# Reading a nanobody interface on a cupin, mutation by mutation

The target is a ChrR-like cupin domain-containing protein from Pseudomonadota, and the starting design is a 113-residue nanobody.

Target: MVALTALLALPSSAGDGSAPEGFVEVPAHAVQWRPHPAVKGAEYAILLGRPDEAQPLVVRIKFPPRARVPPHTHLDARSYTVLAGQWQLGFGREFDTTRLITYEAGSFYRLPAGTPHFQMSGDAGAIIQIESMGPTGTRFFEQ

Starting design: QVQLQESGGGLVQAGGSLRLSCAASGNISSLDDMGWYRQAPGKEREFVAAILGYGFTNYADSVKGRFTISRDNAKNTVYLQMNSLKPEDTAVYYCASGSKKYWGQGTQVTVSS

The predicted pose of the binder on its target:
Amino acid sequence: MVALTALLALPSSAGDGSAPEGFVEVPAHAVQWRPHPAVKGAEYAILLGRPDEAQPLVVRIKFPPRARVPPHTHLDARSYTVLAGQWQLGFGREFDTTRLITYEAGSFYRLPAGTPHFQMSGDAGAIIQIESMGPTGTRFFEQ
Amino acid sequence: QVQLQESGGGLVQAGGSLRLSCAASGNISSLDDMGWYRQAPGKEREFVAAILGYGFTNYADSVKGRFTISRDNAKNTVYLQMNSLKPEDTAVYYCASGSKKYWGQGTQVTVSS
């Protein structure tokens, strides 16, 4: 006789002091960093969502000193928060350090979908957080 | 208005160690990253090490494995532990905010062979 254990989880009640259903947390020490596939020496972590799904996506990226992100576009609009270091943004299809705008920690900007841009971290590197509505996508320009 | 004060420089033999300190004072309420830069005679100032928020540290390739940056938030002080020192490390060492808006006066490190 095989006893089938119910997988049904009942939602917890907010009135008993427990965390409500849908509550998500990632304490700073629990961030799971993974090698970034496109930027040498960078690491990323997904804090919320999935890149290929139509839902909120929150990603954090940490960059080594003077890391370059070549000219590209995104399928999705993205909100950027600089958490640490300096983050630099330029517009266009050709990488040009003379056109970089430097953002300090605490800075925020929102990039419309389809905007050609390139980026670079400062001398000490950077940590950024990116928020978007999925699905996400990135296309680099051919050089 | 932030003031940065370096200390701990001096003369040391090759293979030796020094610990530099950078005390921050003034309006330090804004979170800001801290770093160390150095300038040898006749050379441009170069990046050495930085400590960013969330415990993220970065180092120049020339000092990786020998230098360690750390921070004591209670004292608003950043440290650079320099081990296995080489004559090539001889320079004036500057503490700076991450934005490079604020700099210390510099402290001389001389490594004799």

Every structure and binding outcome here is computed, and nothing has been measured. Numbering runs sequentially along each chain, without an antibody scheme.

The nanobody sits across several strands and loops. In its CDR2, A50, L52, Y54 and F56 rest on target A124, A84, L83 and the K62/I127 pair, respectively, while N58 touches target P65 and hydrogen-bonds to the A124 backbone. Framework F47 covers target P65, D123 and A124. From CDR1, D33 hydrogen-bonds to the backbone of target G85. In CDR3, the G98 backbone bonds to target Q86, and K100 forms a salt bridge with target D123.

Each design mutates the best nanobody so far, called the template, and is compared with it.

## 1. D33G, F56L and S99R

D33 bonds to target G85, F56 lies against target K62 and I127, and S99 grazes target Q86 and E104. Do these mutations help or hurt?

Prediction: They hurt.

No reliable pose emerges. Glycine cannot make aspartate's side-chain bond and leucine lacks the flat ring, but the three effects cannot be separated.

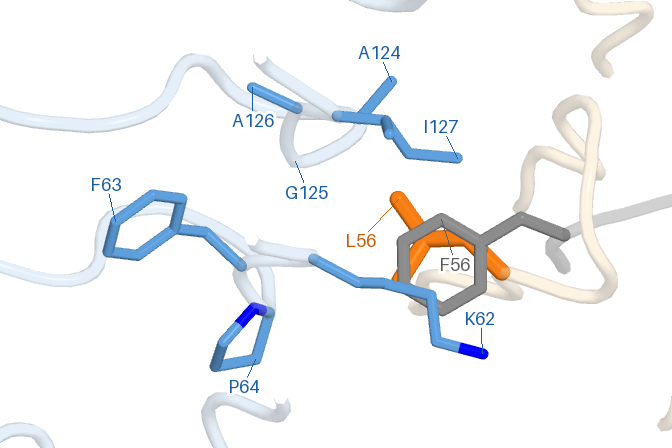
F56L near target K62, F63 and I127, with the old side chain gray, the new one orange and target residues blue. Dashes in these pictures mark polar contacts in a single prediction; some don't hold up in repeat predictions, and the text doesn't count them.

## 2. Y54V, S99A and K100Y

Y54 rests on target L83, S99 brushes target Q86 and E104, and K100 pairs with target D123. Could these mutations weaken the interaction?

Prediction: Yes, they likely weaken it.

The nanobody has no dependable placement. It gives up a ring, a hydroxyl and a positive charge together, and any of them could matter.

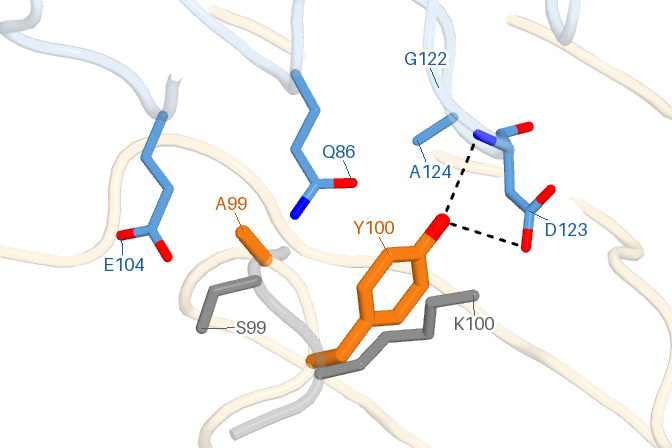
K100Y and S99A near target Q86, E104 and D123.

## 3. K100Y

Here only the lysine that pairs with target D123 changes. Claim: K100Y binds better than the template. Agree or disagree?

Prediction: Disagree; it binds worse.

This mutation alone leaves the pose uncertain. Neutral tyrosine cannot form a salt bridge, so the charge pair probably helps anchor CDR3.

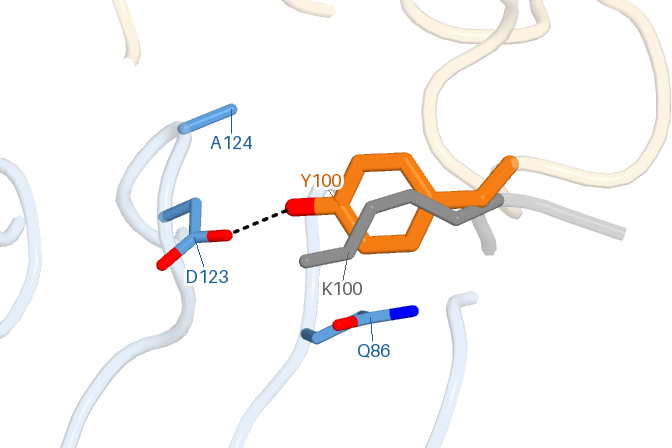
K100Y beside target Q86, D123 and A124.

## 4. L31F, G53A and K100G

L31 has no lasting target contact, G53 skims target A84 and I127, and K100 holds the salt bridge to target D123. What is the verdict: tighter, looser or the same?

Prediction: Looser.

No convincing complex forms. Losing lysine's charge fits design 3, though the added bulk at 31 and 53 may contribute.

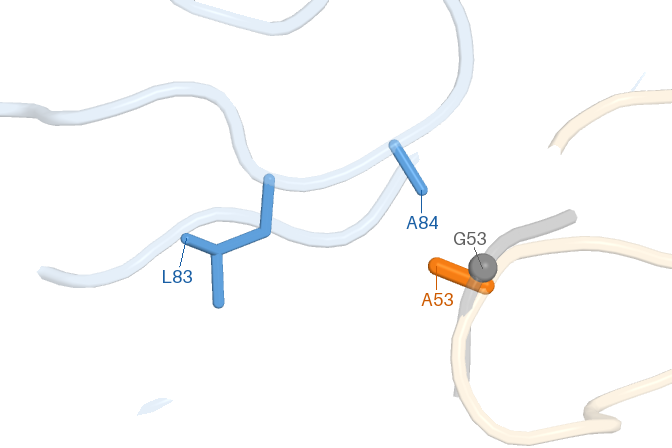
G53A next to target L83 and A84.

## 5. L52N

L52 sits against the methyl group of target A84. Is asparagine tolerated without loss of affinity?

Prediction: No, affinity is lost.

The model finds no trustworthy pose. Asparagine is close to leucine in size but polar, and its amide probably gains too little here to repay giving up water.

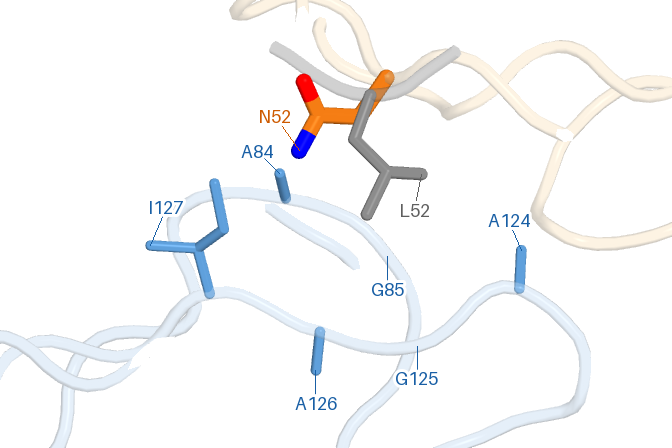
L52N, laid onto the template's pose, among target A84, G85 and A124–I127.

## 6. F56Y

The F56 ring leans on target K62 and I127. If we add a hydroxyl with F56Y, do we lose affinity?

Prediction: No, we gain it.

Tyrosine keeps both contacts, also touches target F63 and hydrogen-bonds to its backbone. The likely benefit is a new polar anchor at no cost to ring packing. F56Y joins the template.

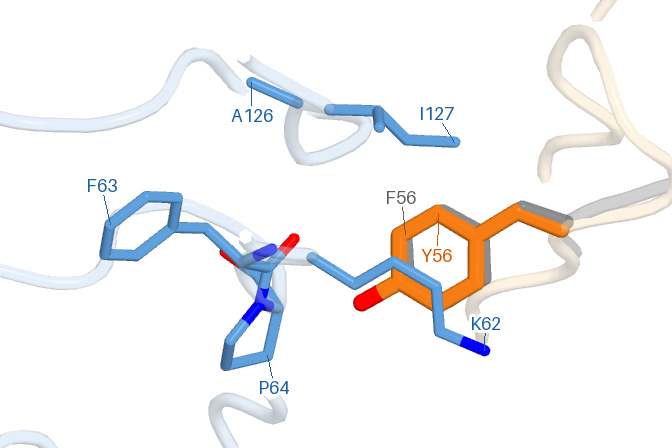
F56Y beside target K62, F63 and I127.

## 7. D33N, Y54L and S99Y

D33 bonds to target G85, Y54 now touches target L83 and I127, and S99 just reaches target Q86 and E104. Do these mutations help or hurt?

Prediction: They hurt badly.

The pose is unresolved. Removing the charge at 33, losing the ring at 54 and crowding position 99 are all plausible causes.

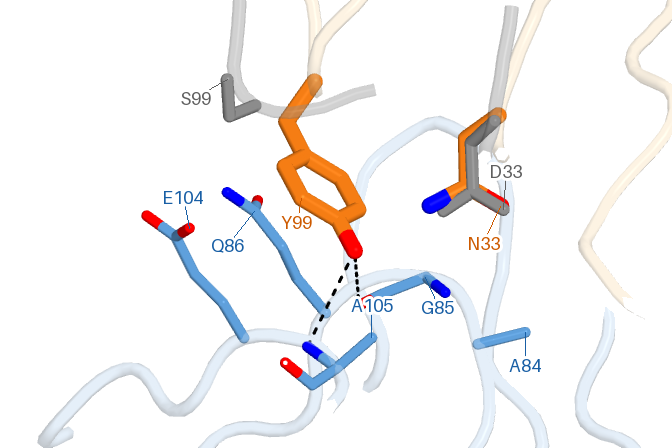
S99Y and D33N near target G85, Q86 and E104.

## 8. L52G, G98A and S99D

In this template L52 touches target A124, the G98 backbone bonds to target Q86, and S99 lies lightly against target Q86 and E104. Could these mutations weaken the interaction?

Prediction: Yes, they likely weaken it greatly.

No credible pose remains. Glycine removes a hydrophobic side chain, alanine restricts the CDR3 backbone, and aspartate may repel target E104. Their shares of the loss are unknown.

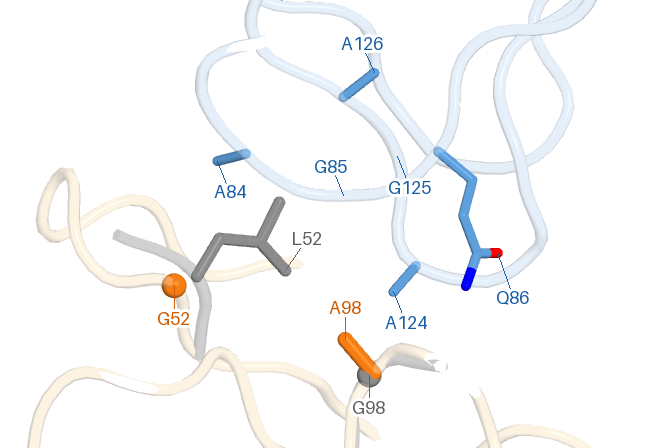
L52G and G98A, laid onto the template's pose, near target A84, Q86 and A124.

## 9. Y54V

Y54 spans target L83 and I127. Claim: Y54V is a better binder than the template. Agree or disagree?

Prediction: Disagree; it binds worse.

Valine touches target A28 instead, and the nanobody's N58 gains a bond to the target F63 backbone. These apparently do not replace the L83 and I127 contacts that the ring supplies in this template.

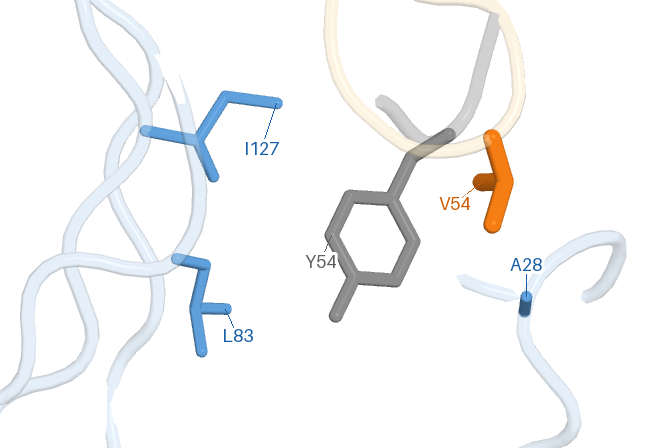
Y54V with target A28, L83 and I127.

## 10. Y56F, T57K and S99A

Y56 contacts target K62, F63 and I127 and bonds to the F63 backbone. T57 has no regular target partner, and S99 grazes target Q86 and E104. Is the variant tighter, looser or the same?

Prediction: Much looser.

F56 keeps target K62 and I127 but loses F63 and the hydrogen bond. K57 finds no steady partner, while A99 settles against target Q86 and E104. Design 6 points to the missing hydroxyl as part of the cost, though the other mutations may add to it.

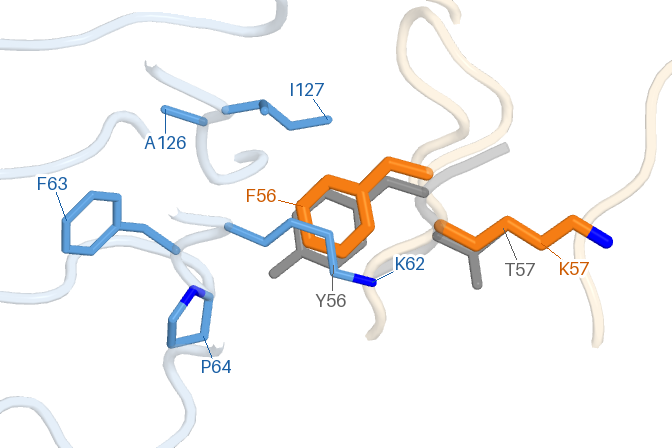
Y56F and T57K near target K62, F63 and I127.

## 11. L31N, G55D and T57K

None of these three nanobody residues touches the target consistently. Are the mutations tolerated without loss of affinity?

Prediction: Yes, and affinity even improves.

The new residues make no lasting target contacts either, but the nanobody's S99 now rests on target Q86 and bonds to it through its own backbone. A shift in loop shape is possible, although the contacts do not reveal how or which mutation is responsible. All three enter the template.

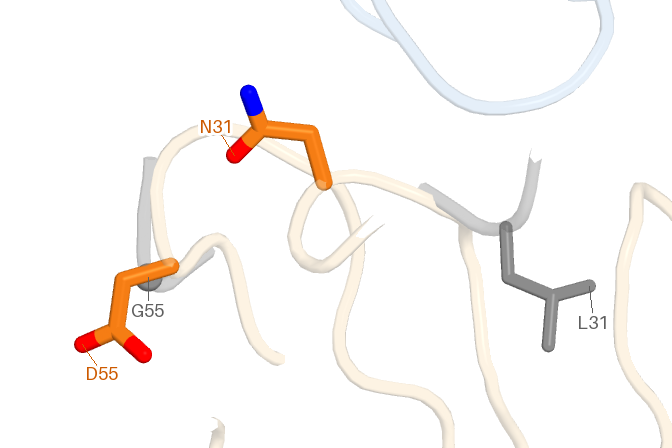
L31N and G55D, with the old binder laid onto the new pose and no target residue close enough to draw.

## 12. D33V, Y54I and Y56K

D33 bonds to target G85, Y54 covers target L83 and I127, and Y56 lies along target K62, F63 and I127 with its backbone bond to F63. If we make these mutations, do we lose affinity?

Prediction: Yes, affinity falls sharply.

No pose can be trusted. Two rings and the D33 carboxylate vanish at once, and K56 could repel target K62, so no single cause stands out.

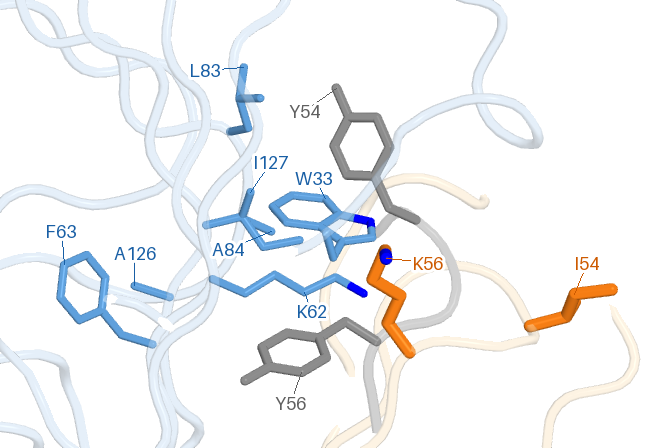
Y56K and Y54I, laid onto the template's pose, near target K62, F63, L83 and I127.

## 13. Y56D

Y56 touches target I127 and positively charged K62, and both touches and hydrogen-bonds to F63. Does an aspartate help or hurt?

Prediction: It hurts a great deal.

D56 forms a salt bridge with target K62 and still touches I127, but loses F63. Elsewhere, Y54 trades target L83 and I127 for H29, L52 gains target A126, and S99 loses its backbone bond to target Q86. The charge pair seems a poor substitute for tyrosine's ring and reach.

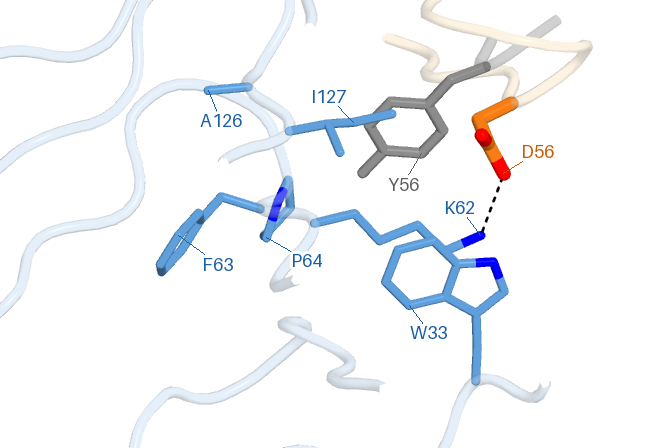
Y56D beside target K62, F63 and I127.

## 14. L52I

L52 now contacts target G85, A124 and G125. Could swapping it for its isomer weaken the interaction?

Prediction: Unlikely; it should strengthen it.

I52 keeps target A124 and G125, drops G85 and adds A84, A126 and I127. Isoleucine branches closer to the backbone, which probably fits this patch of mostly small, nonpolar residues better. Meanwhile Y54 leaves target L83 and I127 and picks up H29. L52I is carried forward.

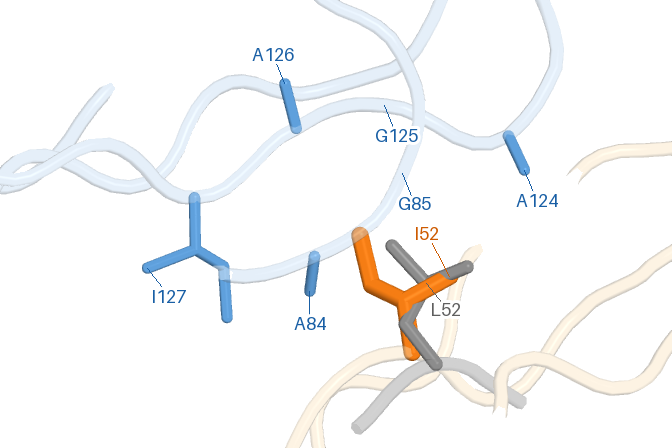
L52I among target A84, G85 and A124–I127.

## 15. Y54V

Y54 now rests on target A28 and H29, in a short helix. Claim: Y54V improves on this template. Agree or disagree?

Prediction: Disagree; it is about equal.

Valine makes no steady contact, so the ring's contacts with the helix seem to add little. The same mutation is costly in design 9, where Y54 covers target L83 and I127, which suggests that its value depends on where it sits. The template keeps Y54.

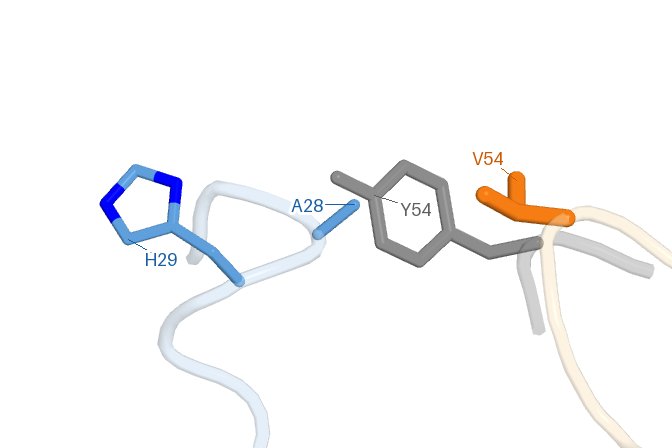
Y54V near target A28 and H29.

## 16. Y54M, N58F and S99N

Y54 touches target A28 and H29. N58 meets target P65 and bonds to the A124 backbone. S99 rests on target Q86, bonds to it through its backbone and also hydrogen-bonds to target E104. Tighter, looser or the same?

Prediction: Far looser.

There is no reliable pose to inspect. Since position 54 tolerates valine in this template, suspicion falls on the bulky, nonpolar F58 and the larger N99, but neither is tested alone.

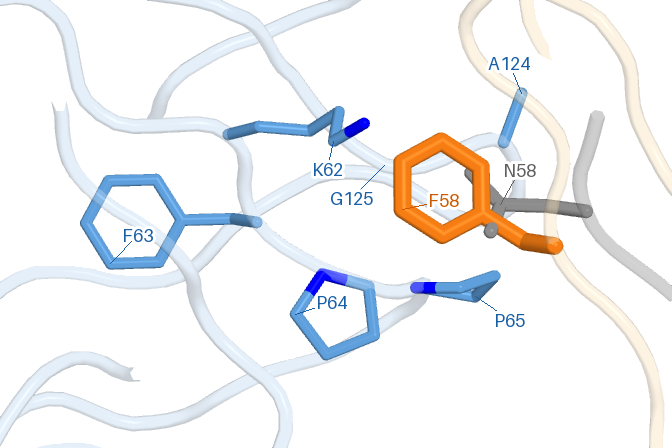
N58F near target P65 and A124.

## 17. S99R

S99 hydrogen-bonds to both target Q86 and negatively charged E104. Is arginine tolerated without loss of affinity?

Prediction: No, affinity drops.

R99 lies against target E104 and A105 and bonds to the A105 backbone. It forms no salt bridge, however, and serine's bonds to both Q86 and E104 are gone. The long side chain seems to overshoot partners that serine reaches neatly.

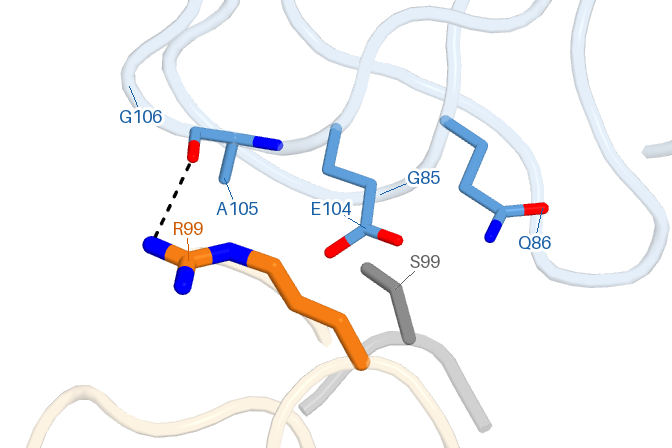
S99R near target Q86, E104 and A105.

## What this target wants

The best nanobody is design 14, which carries L31N, L52I, G55D, F56Y and T57K. It has a confidently modelled interface and is predicted to bind far better than the start.

Final design: QVQLQESGGGLVQAGGSLRLSCAASGNISSNDDMGWYRQAPGKEREFVAAIIGYDYKNYADSVKGRFTISRDNAKNTVYLQMNSLKPEDTAVYYCASGSKKYWGQGTQVTVSS

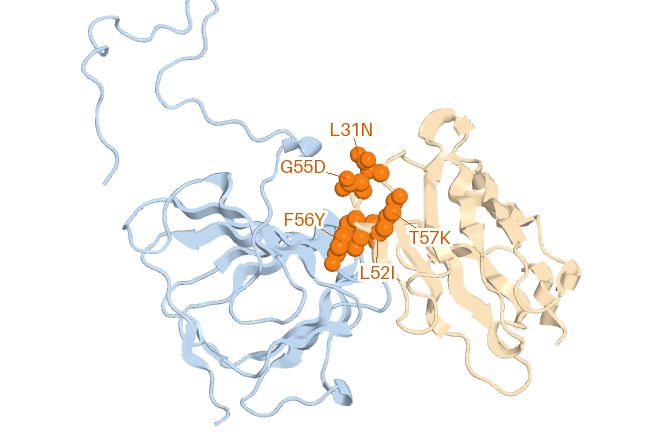
The final complex, with the target pale blue, the binder pale orange and side chains that differ from the start as orange spheres.

The predictions favor a closely fitted CDR2. Nanobody position 52 does best with hydrophobic isoleucine against target A84 and A124–I127. Position 56 does best with tyrosine, whose ring covers target K62 and I127 while its hydroxyl can reach the F63 backbone. In CDR3, they favor a small, polar serine at 99 for target Q86 and E104, and a positive lysine at 100 for target D123.

Nanobody D33 and N58 bond to the backbone of target G85 and A124 and look worth keeping, though they change only alongside other mutations. Nanobody Y37, F47 and A50 cover target D123 and A124 in the final model and are never varied. N31, D55 and K57 are favored only as a group, and position 54 accepts tyrosine or valine in the final design.

The models argue against a polar amide at 52, tyrosine in place of K100, and chasing nearby target charges with aspartate at 56 or arginine at 99 at the expense of existing packing and hydrogen bonds.